# Side-chain preferences of a minibinder against a WbqC-like protein

The target was a WbqC-like protein from Cyclobacteriaceae, or possibly a single domain of it.

Target sequence: MNRAALSELMYLPPIEFFVAVSGFERLAFDPSAPYQKQTYRNRARILLANKVDTLTVPIHSGRKKMPYKDMRIDYSQKWKNVHLRGIQSGYGKAPFFEFYFPYFEAVFDKDLTFLWDMNWELLTVCLKLLGLNISLQEMENLEAVAHIDGLGGICDPKADFSARLFMTEVPYSQMFGRDFEPNLSVLDLLFCKGPESKVVLNLSKKINEQSVF

Starting sequence of the 70-residue minibinder: ESILTRAAKAGVEKAETASPETAEMFLLTVLFHARNFGDLPPEEREAIIRVAERRGVLTPEEVERLLREQ

Backbone model:
């Protein structure tokens, strides 16, 4: 079934985002929507040796309710070096890090001015590495279709993960800790599971049917 | 040197000493990258086939199919 969804463009999005969108062929984002602070639009959670760390892309102060497409990355701060070193520290010895990290590094090295553009390119890398065949579009370019699902608000960093409607926890071996840390940035899944990442996504979907045989 | 070429060399090197299951995953990683990001140079393709056969994890026909799959 060819389906389209409208969702939110996020920074190295949490695994739940990919679970939610994996059944769609087209995914649209609204660049004119007001930017919302303290969201996954500029924050990603990764696993380090002693904590879950939040990587935050600094944004220039702007007028309230600026369009998302106009949000500029603040390169006067050394955030890029902090993020890349943090990712290296957490995942540098992960089984698939060496294969995947250079594609992300290439996007960061472009020093893109706008958060929207960087998030778009990073998401494109994520989709390709996961093997998800999803076309990304801006909402204004989306032709009329019979079925457009709204996925806004599904990835709320303040919501309890156990309350997710479409995702269940599927543990996999992570780099650190004895207890599984669910719903981190997709980087965690990609670096730790590689080609099996898509299998983990598929198993994470909630299913009403109980399989006995 | 391209990202794909470096990944291919790393995948071959890691597959030499990993368990057969893990070796297969490293080689599949490279093959999926080639399919999604660009063509694999012939010498790297040959190196992948050699290690895959030596480790018993993929046949040359399987490698060719994975690279041509769209």
């Amino acid at each position: 079934m060819n389906r389209a969804a409208l969702s939110e463009l996020m920074y190295l999005p949490p695994i739940e985002f990919f679970v939610a969108v994996s059944g769609f062929e087209r995914l649209a984002f609204d660049p004119s929507a007001p930017y919302q602070k303290q969201t996954y639009r500029n924050r990603a959670r990764i696993l380090l040796a002693n904590k879950v760390d939040t990587l935050t892309v600094p944004i220039h102060s702007g007028r309230k309710k600026m369009p998302y497409k106009d949000m500029r990355i603040d390169y006067s701060q050394k955030w890029k070096n902090v993020h890349l070193r943090g990712i290296q520290s957490g995942y540098g010895k992960a089984p698939f890090f060496e294969f995947y990290f250079p594609y992300f590094e290439a996007v960061f090295d472009k020093d893109l001015t706008f958060l929207w553009d960087m998030n778009w390119e990073l998401l494109t890398v994520c989709l390709k590495l996961l093997g998800l065949n999803i076309s990304l579009q801006e909402m204004e370019n989306l032709e009329a279709v019979a079925h457009i699902d709204g996925l806004g608000g599904i990835c709320d960093p303040k919501a309890d993960f156990s309350a997710r409607l479409f995702m269940t926890e599927v543990p996999y071996s992570q780099m650190f800790g004895r207890d599984f840390e669910p719903n981190l940035s997709v980087l965690d899944l990609l670096f730790c599971k590689g080609p099996e990442s898509k299998v983990v996504l598929n198993l994470s979907k909630k299913i009403n049917e109980q399989s006995v045989f | 040197e391209s990202i794909l070429t470096r990944a291919a060399k790393a995948g071959v090197e890691k597959a030499e000493t990993a368990s057969p299951e893990t070796a297969e995953m490293f080689l599949l990683t490279v093959l999926f990258h080639a399919r999604n990001f660009g063509d694999l140079p012939p010498e790297e393709r040959e190196a992948i086939i050699r290690v895959a056969e030596r480790r018993g994890v993929l046949t040359p026909e399987e490698v060719e199919r994975l690279l041509r799959e769209q």

The target site comprised the helical residues E98, F99, Y100, P102, Y103, K128, L129 and E196, together with the loop residues P95, F96, G131 and P195. The binder faced it with helices 1 and 2.

All structures, and every gain, loss or lack of effect described here, were estimated by computation and not measured. Each step was made on the baseline, the best design up to that point, and compared with it.

## Helix 1 beside target E98, P102 and Y103

The first step, I3→V, was predicted to be harmful, and the starting design remained the baseline. Binder I3 had rested against target P102 and Y103, whereas the valine variant could not be placed reliably. Valine keeps the branching of isoleucine but is one carbon smaller, so it may have lacked the reach to cover these rings.

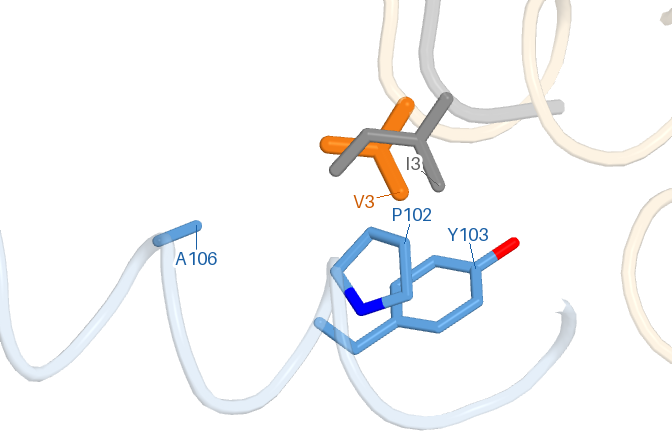
Binder edit I3→V beside target P102, Y103 and A106, with the old side chain in gray, the new one in orange and target residues in blue. These views use one predicted model apiece and draw its polar contacts as dashes; some don't hold up in repeat predictions, and the text doesn't count them.

The calculation favored E13→R, which entered the baseline. Binder E13 had made no lasting contact with the target, while arginine formed a salt bridge with target E98. Exchanging a negative charge for a positive one near this carboxylate plausibly explained the gain. It came even though binder K14 gave up its own salt bridge to E98 and binder T29 and F32 lost contact with target P195.

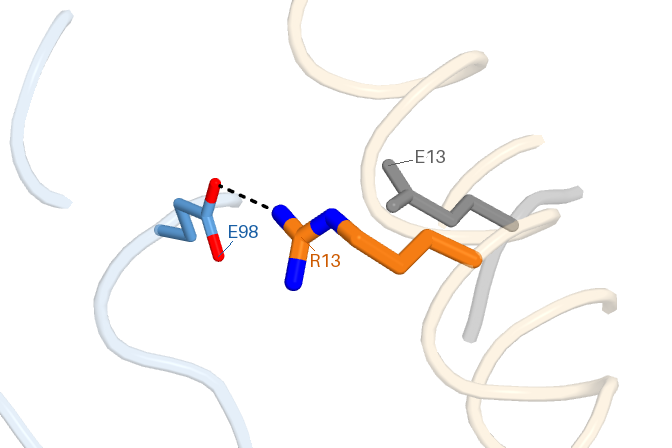
Binder edit E13→R beside target E98.

The paired edit L4→V/R13→E was predicted to be helpful and became the baseline. Binder position 4 only grazed target Y103, as either leucine or valine, and the return to glutamate removed the salt bridge from position 13 to target E98. Elsewhere, binder H33 gained contact with target L129, and binder F26 lost contact with target P95. Because this design differed from the start only by V4, its advantage over the start belonged to that edit, although the contacts did not show why.

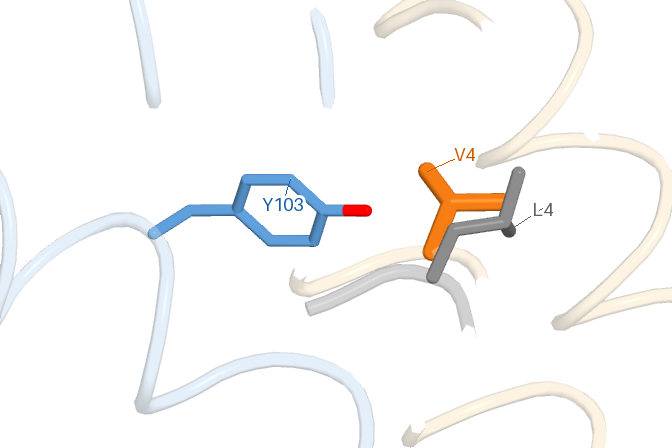
Binder edit L4→V beside target Y103.

I3→M/V4→L was strongly disfavored by the calculation, so I3 and V4 stayed. No dependable model of the complex emerged to replace the one in which binder I3 met target P102 and Y103. Flexible methionine may have fitted there less well than isoleucine, but the step also undid the favorable valine, and the loss could not be divided between the edits.

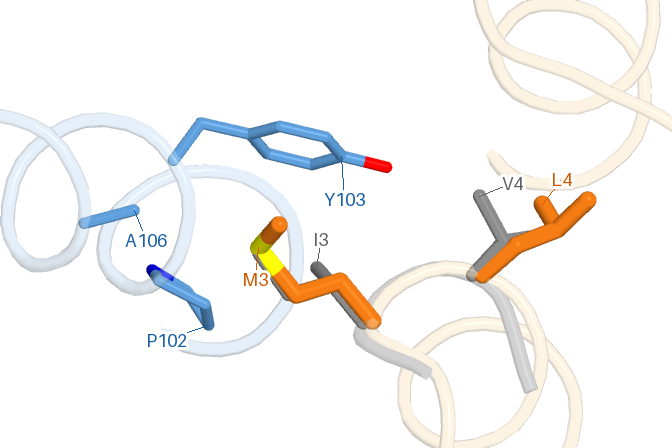
Binder edits I3→M/V4→L beside target P102, Y103 and A106.

## Helix 2 across the target's aromatic patch

F37→R was predicted to be very harmful and was discarded. Binder F37 had lain against target Y103, K128 and L129, and with arginine the binder's placement became uncertain. A phenyl ring suits a surface made of tyrosine, leucine and the hydrocarbon stem of lysine. Arginine probably sacrificed that fit while bringing a positive charge close to target K128.

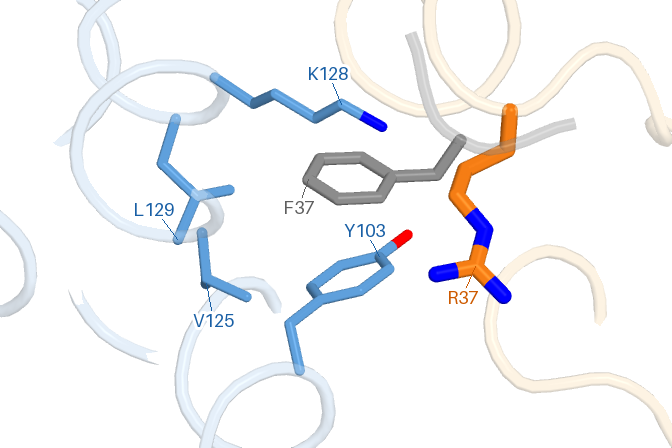
Binder edit F37→R, with the variant overlaid on the earlier design's pose, beside target Y103, V125, K128 and L129.

The calculation strongly disfavored F26→Y/T29→W, and neither edit was kept. In the baseline, binder F26 contacted target F96 and F99, and binder T29 contacted target F99 and Y100. The variant had no well-defined position on the target. Tryptophan may have been too large for the threonine's space, or the tyrosine hydroxyl may have been buried without a partner, but the edits were not tested separately.

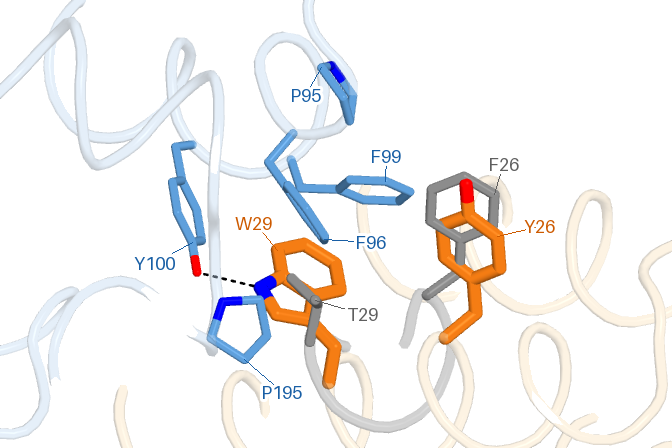
Binder edits F26→Y/T29→W beside target P95, F96, F99, Y100 and P195.

H33→L was predicted to be very helpful and was carried forward. Binder H33 had hydrogen-bonded to the backbone of target F99 and touched target F99, Y100, Y103 and L129. Leucine kept the aromatic neighbors but gave up L129 and the hydrogen bond, while binder N36 gained a backbone hydrogen bond to target K128. The likely reason for the gain was that this aromatic patch preferred a nonpolar occupant. Burying histidine strips water from its ring nitrogens, a cost that its hydrogen bond may not have repaid.

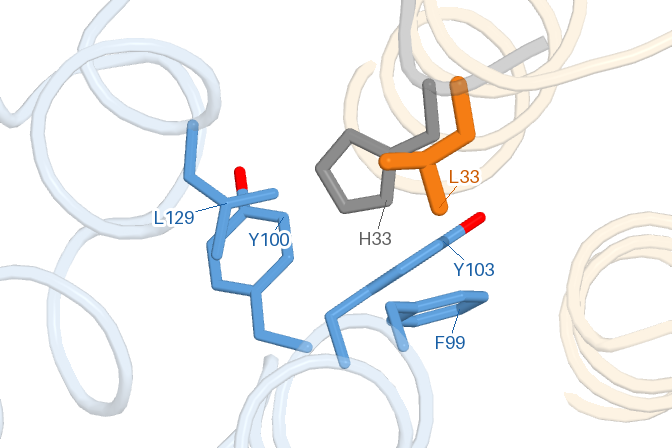
Binder edit H33→L beside target F99, Y100, Y103 and L129.

At the same position, L33→V was strongly disfavored, and leucine was retained. Valine still met target Y100 and Y103 but no longer reached F99. The surrounding interface also shifted: binder T29 picked up target F96 and P195, binder M25 lost target E196, binder F26 lost target F96, and the hydrogen bond from binder N36 disappeared. Nonpolar character alone thus seemed insufficient. Valine's shorter reach and lower tendency to form helices could both have contributed.

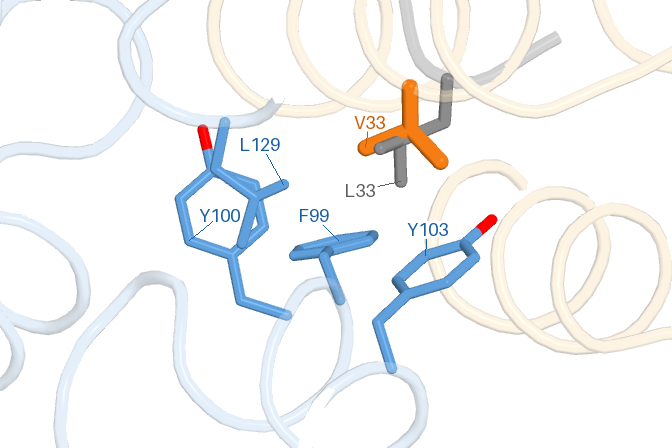
Binder edit L33→V beside target F99, Y100, Y103 and L129.

The next step, L33→R, was predicted to be very harmful and left the baseline unchanged. Where leucine had nestled among target F99, Y100 and Y103, arginine yielded no trustworthy arrangement of the complex. Arginine can stack on exposed aromatic rings, but here its long, charged side chain was probably too costly to bury.

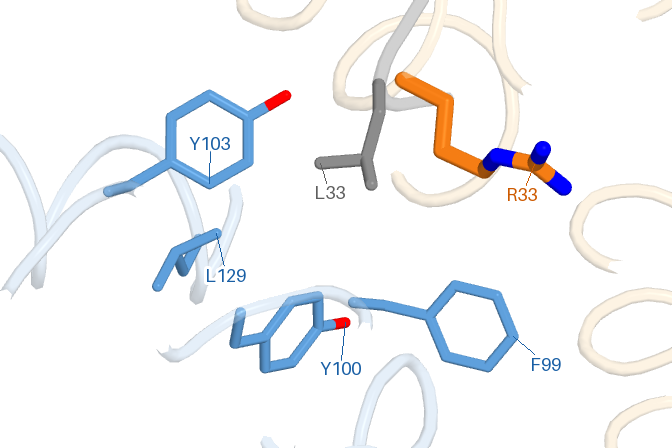
Binder edit L33→R beside target F99, Y100, Y103 and L129.

## The charged rim at target E98, K128 and E196

A10→G/N36→A was disfavored by the calculation and was not adopted. Binder A10 had sat against target E98, whereas glycine only brushed E98 and F99. Alanine at binder position 36 kept a marginal contact with target K128, without the backbone hydrogen bond. Target F96 also lost contact with binder F26 and gained it with binder T29. This step alone could not show which edit was responsible.

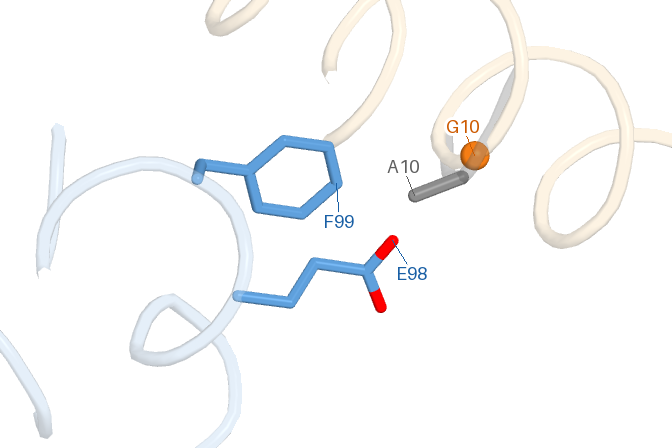
Binder edit A10→G beside target E98 and F99.

F32→Y was predicted to be harmless but no real improvement, so F32 remained. The phenylalanine had leaned on target K128 and L129, and tyrosine instead formed a hydrogen bond to the K128 backbone. A polar interaction appeared to have replaced nonpolar contact of similar value.

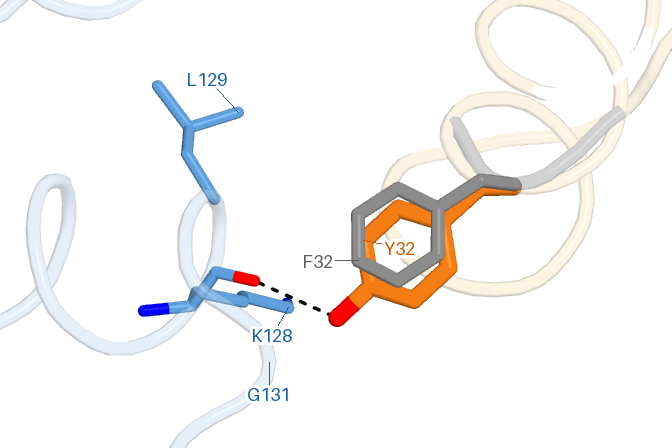
Binder edit F32→Y beside target K128, L129 and G131.

Made on its own, A10→G was neutral in the calculation, and the baseline kept alanine. The contact with target E98 again faded to a light touch on E98 and F99, suggesting that the alanine methyl group contributed little. The earlier loss with A10→G/N36→A therefore pointed to the removal of binder N36, either alone or in combination with the glycine.

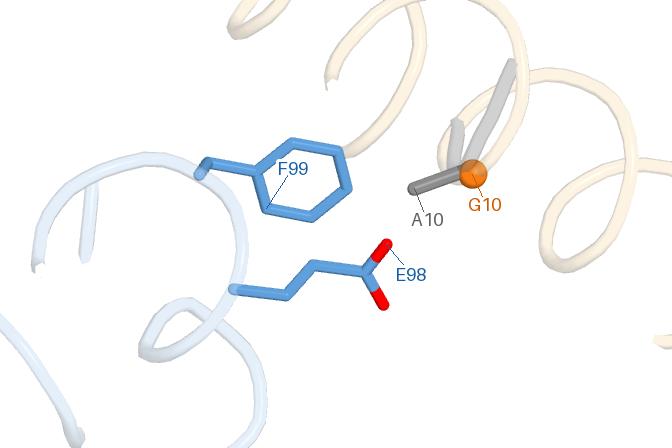
Binder edit A10→G beside target E98 and F99.

M25→R was predicted to be harmless, with no clear benefit, and was not carried forward. Binder M25 had spanned target F96, P195 and E196. Arginine engaged only E196, lying against it and forming a salt bridge. The new charge pair presumably offset the nonpolar contact lost with the target's loop residues.

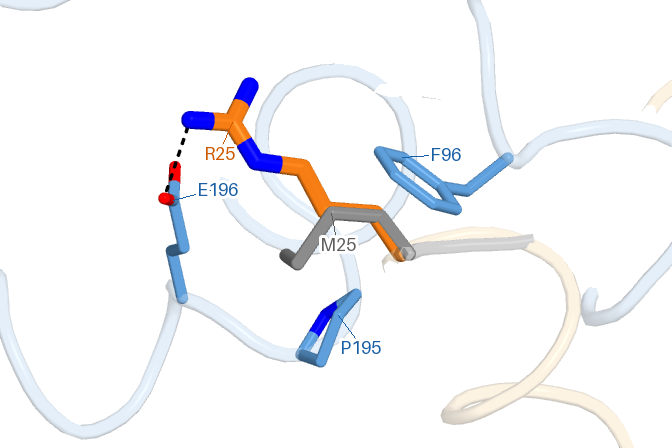
Binder edit M25→R beside target F96, P195 and E196.

The calculation disfavored G11→H, and glycine stayed. Binder G11 had scarcely reached target F99, while histidine pressed against that ring and hydrogen-bonded to target E98. Binder T29 and F32 also gained contacts, with target F96 and P195 respectively. In exchange, binder A10, K14 and M25 lost their respective contacts with target E98, F99 and E196. The larger side chain may have nudged helix 1 out of position, costing more than its new interactions supplied.

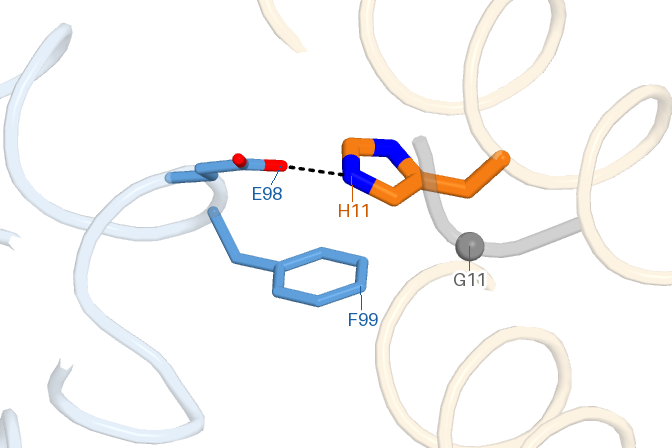
Binder edit G11→H beside target E98 and F99.

## The surface around target Y103

L33→Y was predicted to be very harmful and was set aside. Leucine's fit against target F99, Y100 and Y103 gave way to a complex that could not be modelled with confidence. An aromatic target surface evidently did not guarantee a place for an aromatic binder residue. Tyrosine was probably too bulky here, and its hydroxyl may have added a burial penalty.

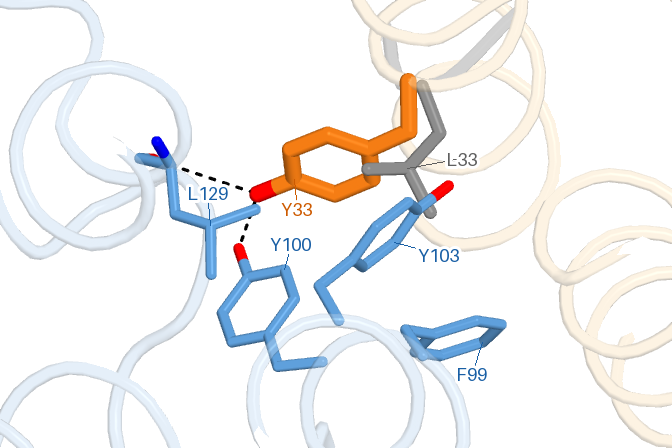
Binder edit L33→Y beside target F99, Y100, Y103 and L129.

I3→Y/F37→N was strongly disfavored by the calculation, and the baseline stood. Unlike isoleucine, tyrosine at binder position 3 touched target P102 without Y103. Asparagine at binder position 37 hydrogen-bonded to target Y103 but lacked the phenylalanine's broad contact with Y103, K128 and L129. Binder L33 lost target Y100 and binder N36 lost its hydrogen bond, while binder K14 gained contact with target E98. Poorer nonpolar coverage around target Y103 was a plausible cause, though neither edit was isolated.

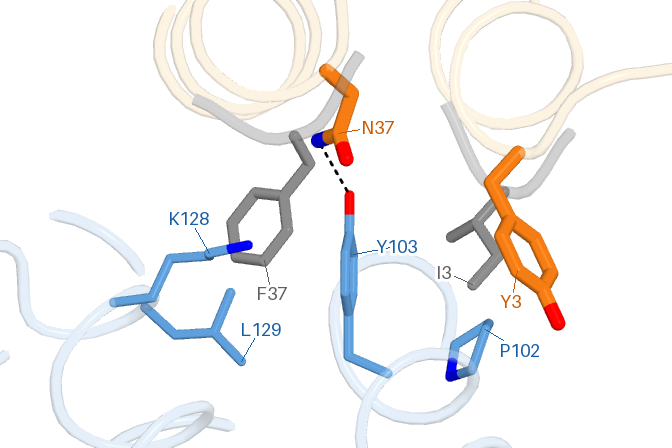
Binder edits I3→Y/F37→N beside target P102, Y103, K128 and L129.

## The interface as a whole

The best design carried L4→V/H33→L. The calculation strongly favored it over the start, and its interface was predicted with confidence.

Final sequence: ESIVTRAAKAGVEKAETASPETAEMFLLTVLFLARNFGDLPPEEREAIIRVAERRGVLTPEEVERLLREQ

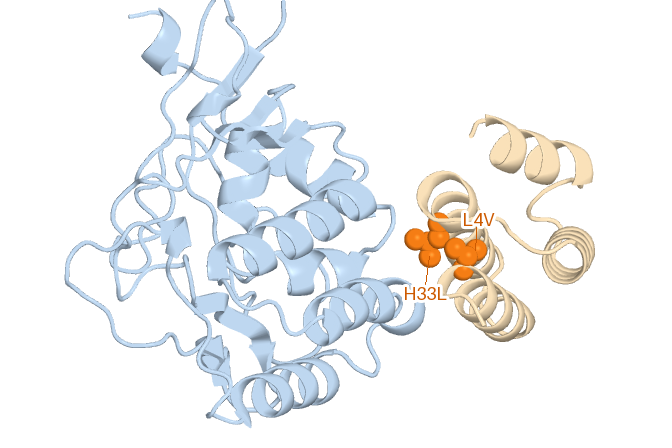
The whole final complex, with the target in pale blue, the binder in pale orange and the side chains that differ from the start as orange spheres.

The predictions favored a binder that covered the target's aromatic patch with closely fitted nonpolar side chains. Binder position 33, facing target F99, Y100 and Y103, was the clearest case, with leucine far ahead of histidine, valine, arginine and tyrosine. Binder I3 and F37 flanked target Y103, and every variant that replaced either was disfavored. Binder F26, T29 and V30 completed the contact around target F99, although the first two were changed only together and V30 was never varied. Valine was preferred to leucine at binder position 4 for unclear reasons, and binder N36 appeared worth keeping beside target K128.

The rim was more permissive, accepting glycine at binder position 10, arginine at 25 and tyrosine at 32. Arginine at binder position 13 helped the starting design but was not tested alongside V4. Overall, the predictions favored keeping leucine at binder position 33, isoleucine at 3, phenylalanine at 37 and a small residue at 11, while avoiding arginine at 33 or 37 and hydrogen bonds gained at the expense of the central nonpolar fit.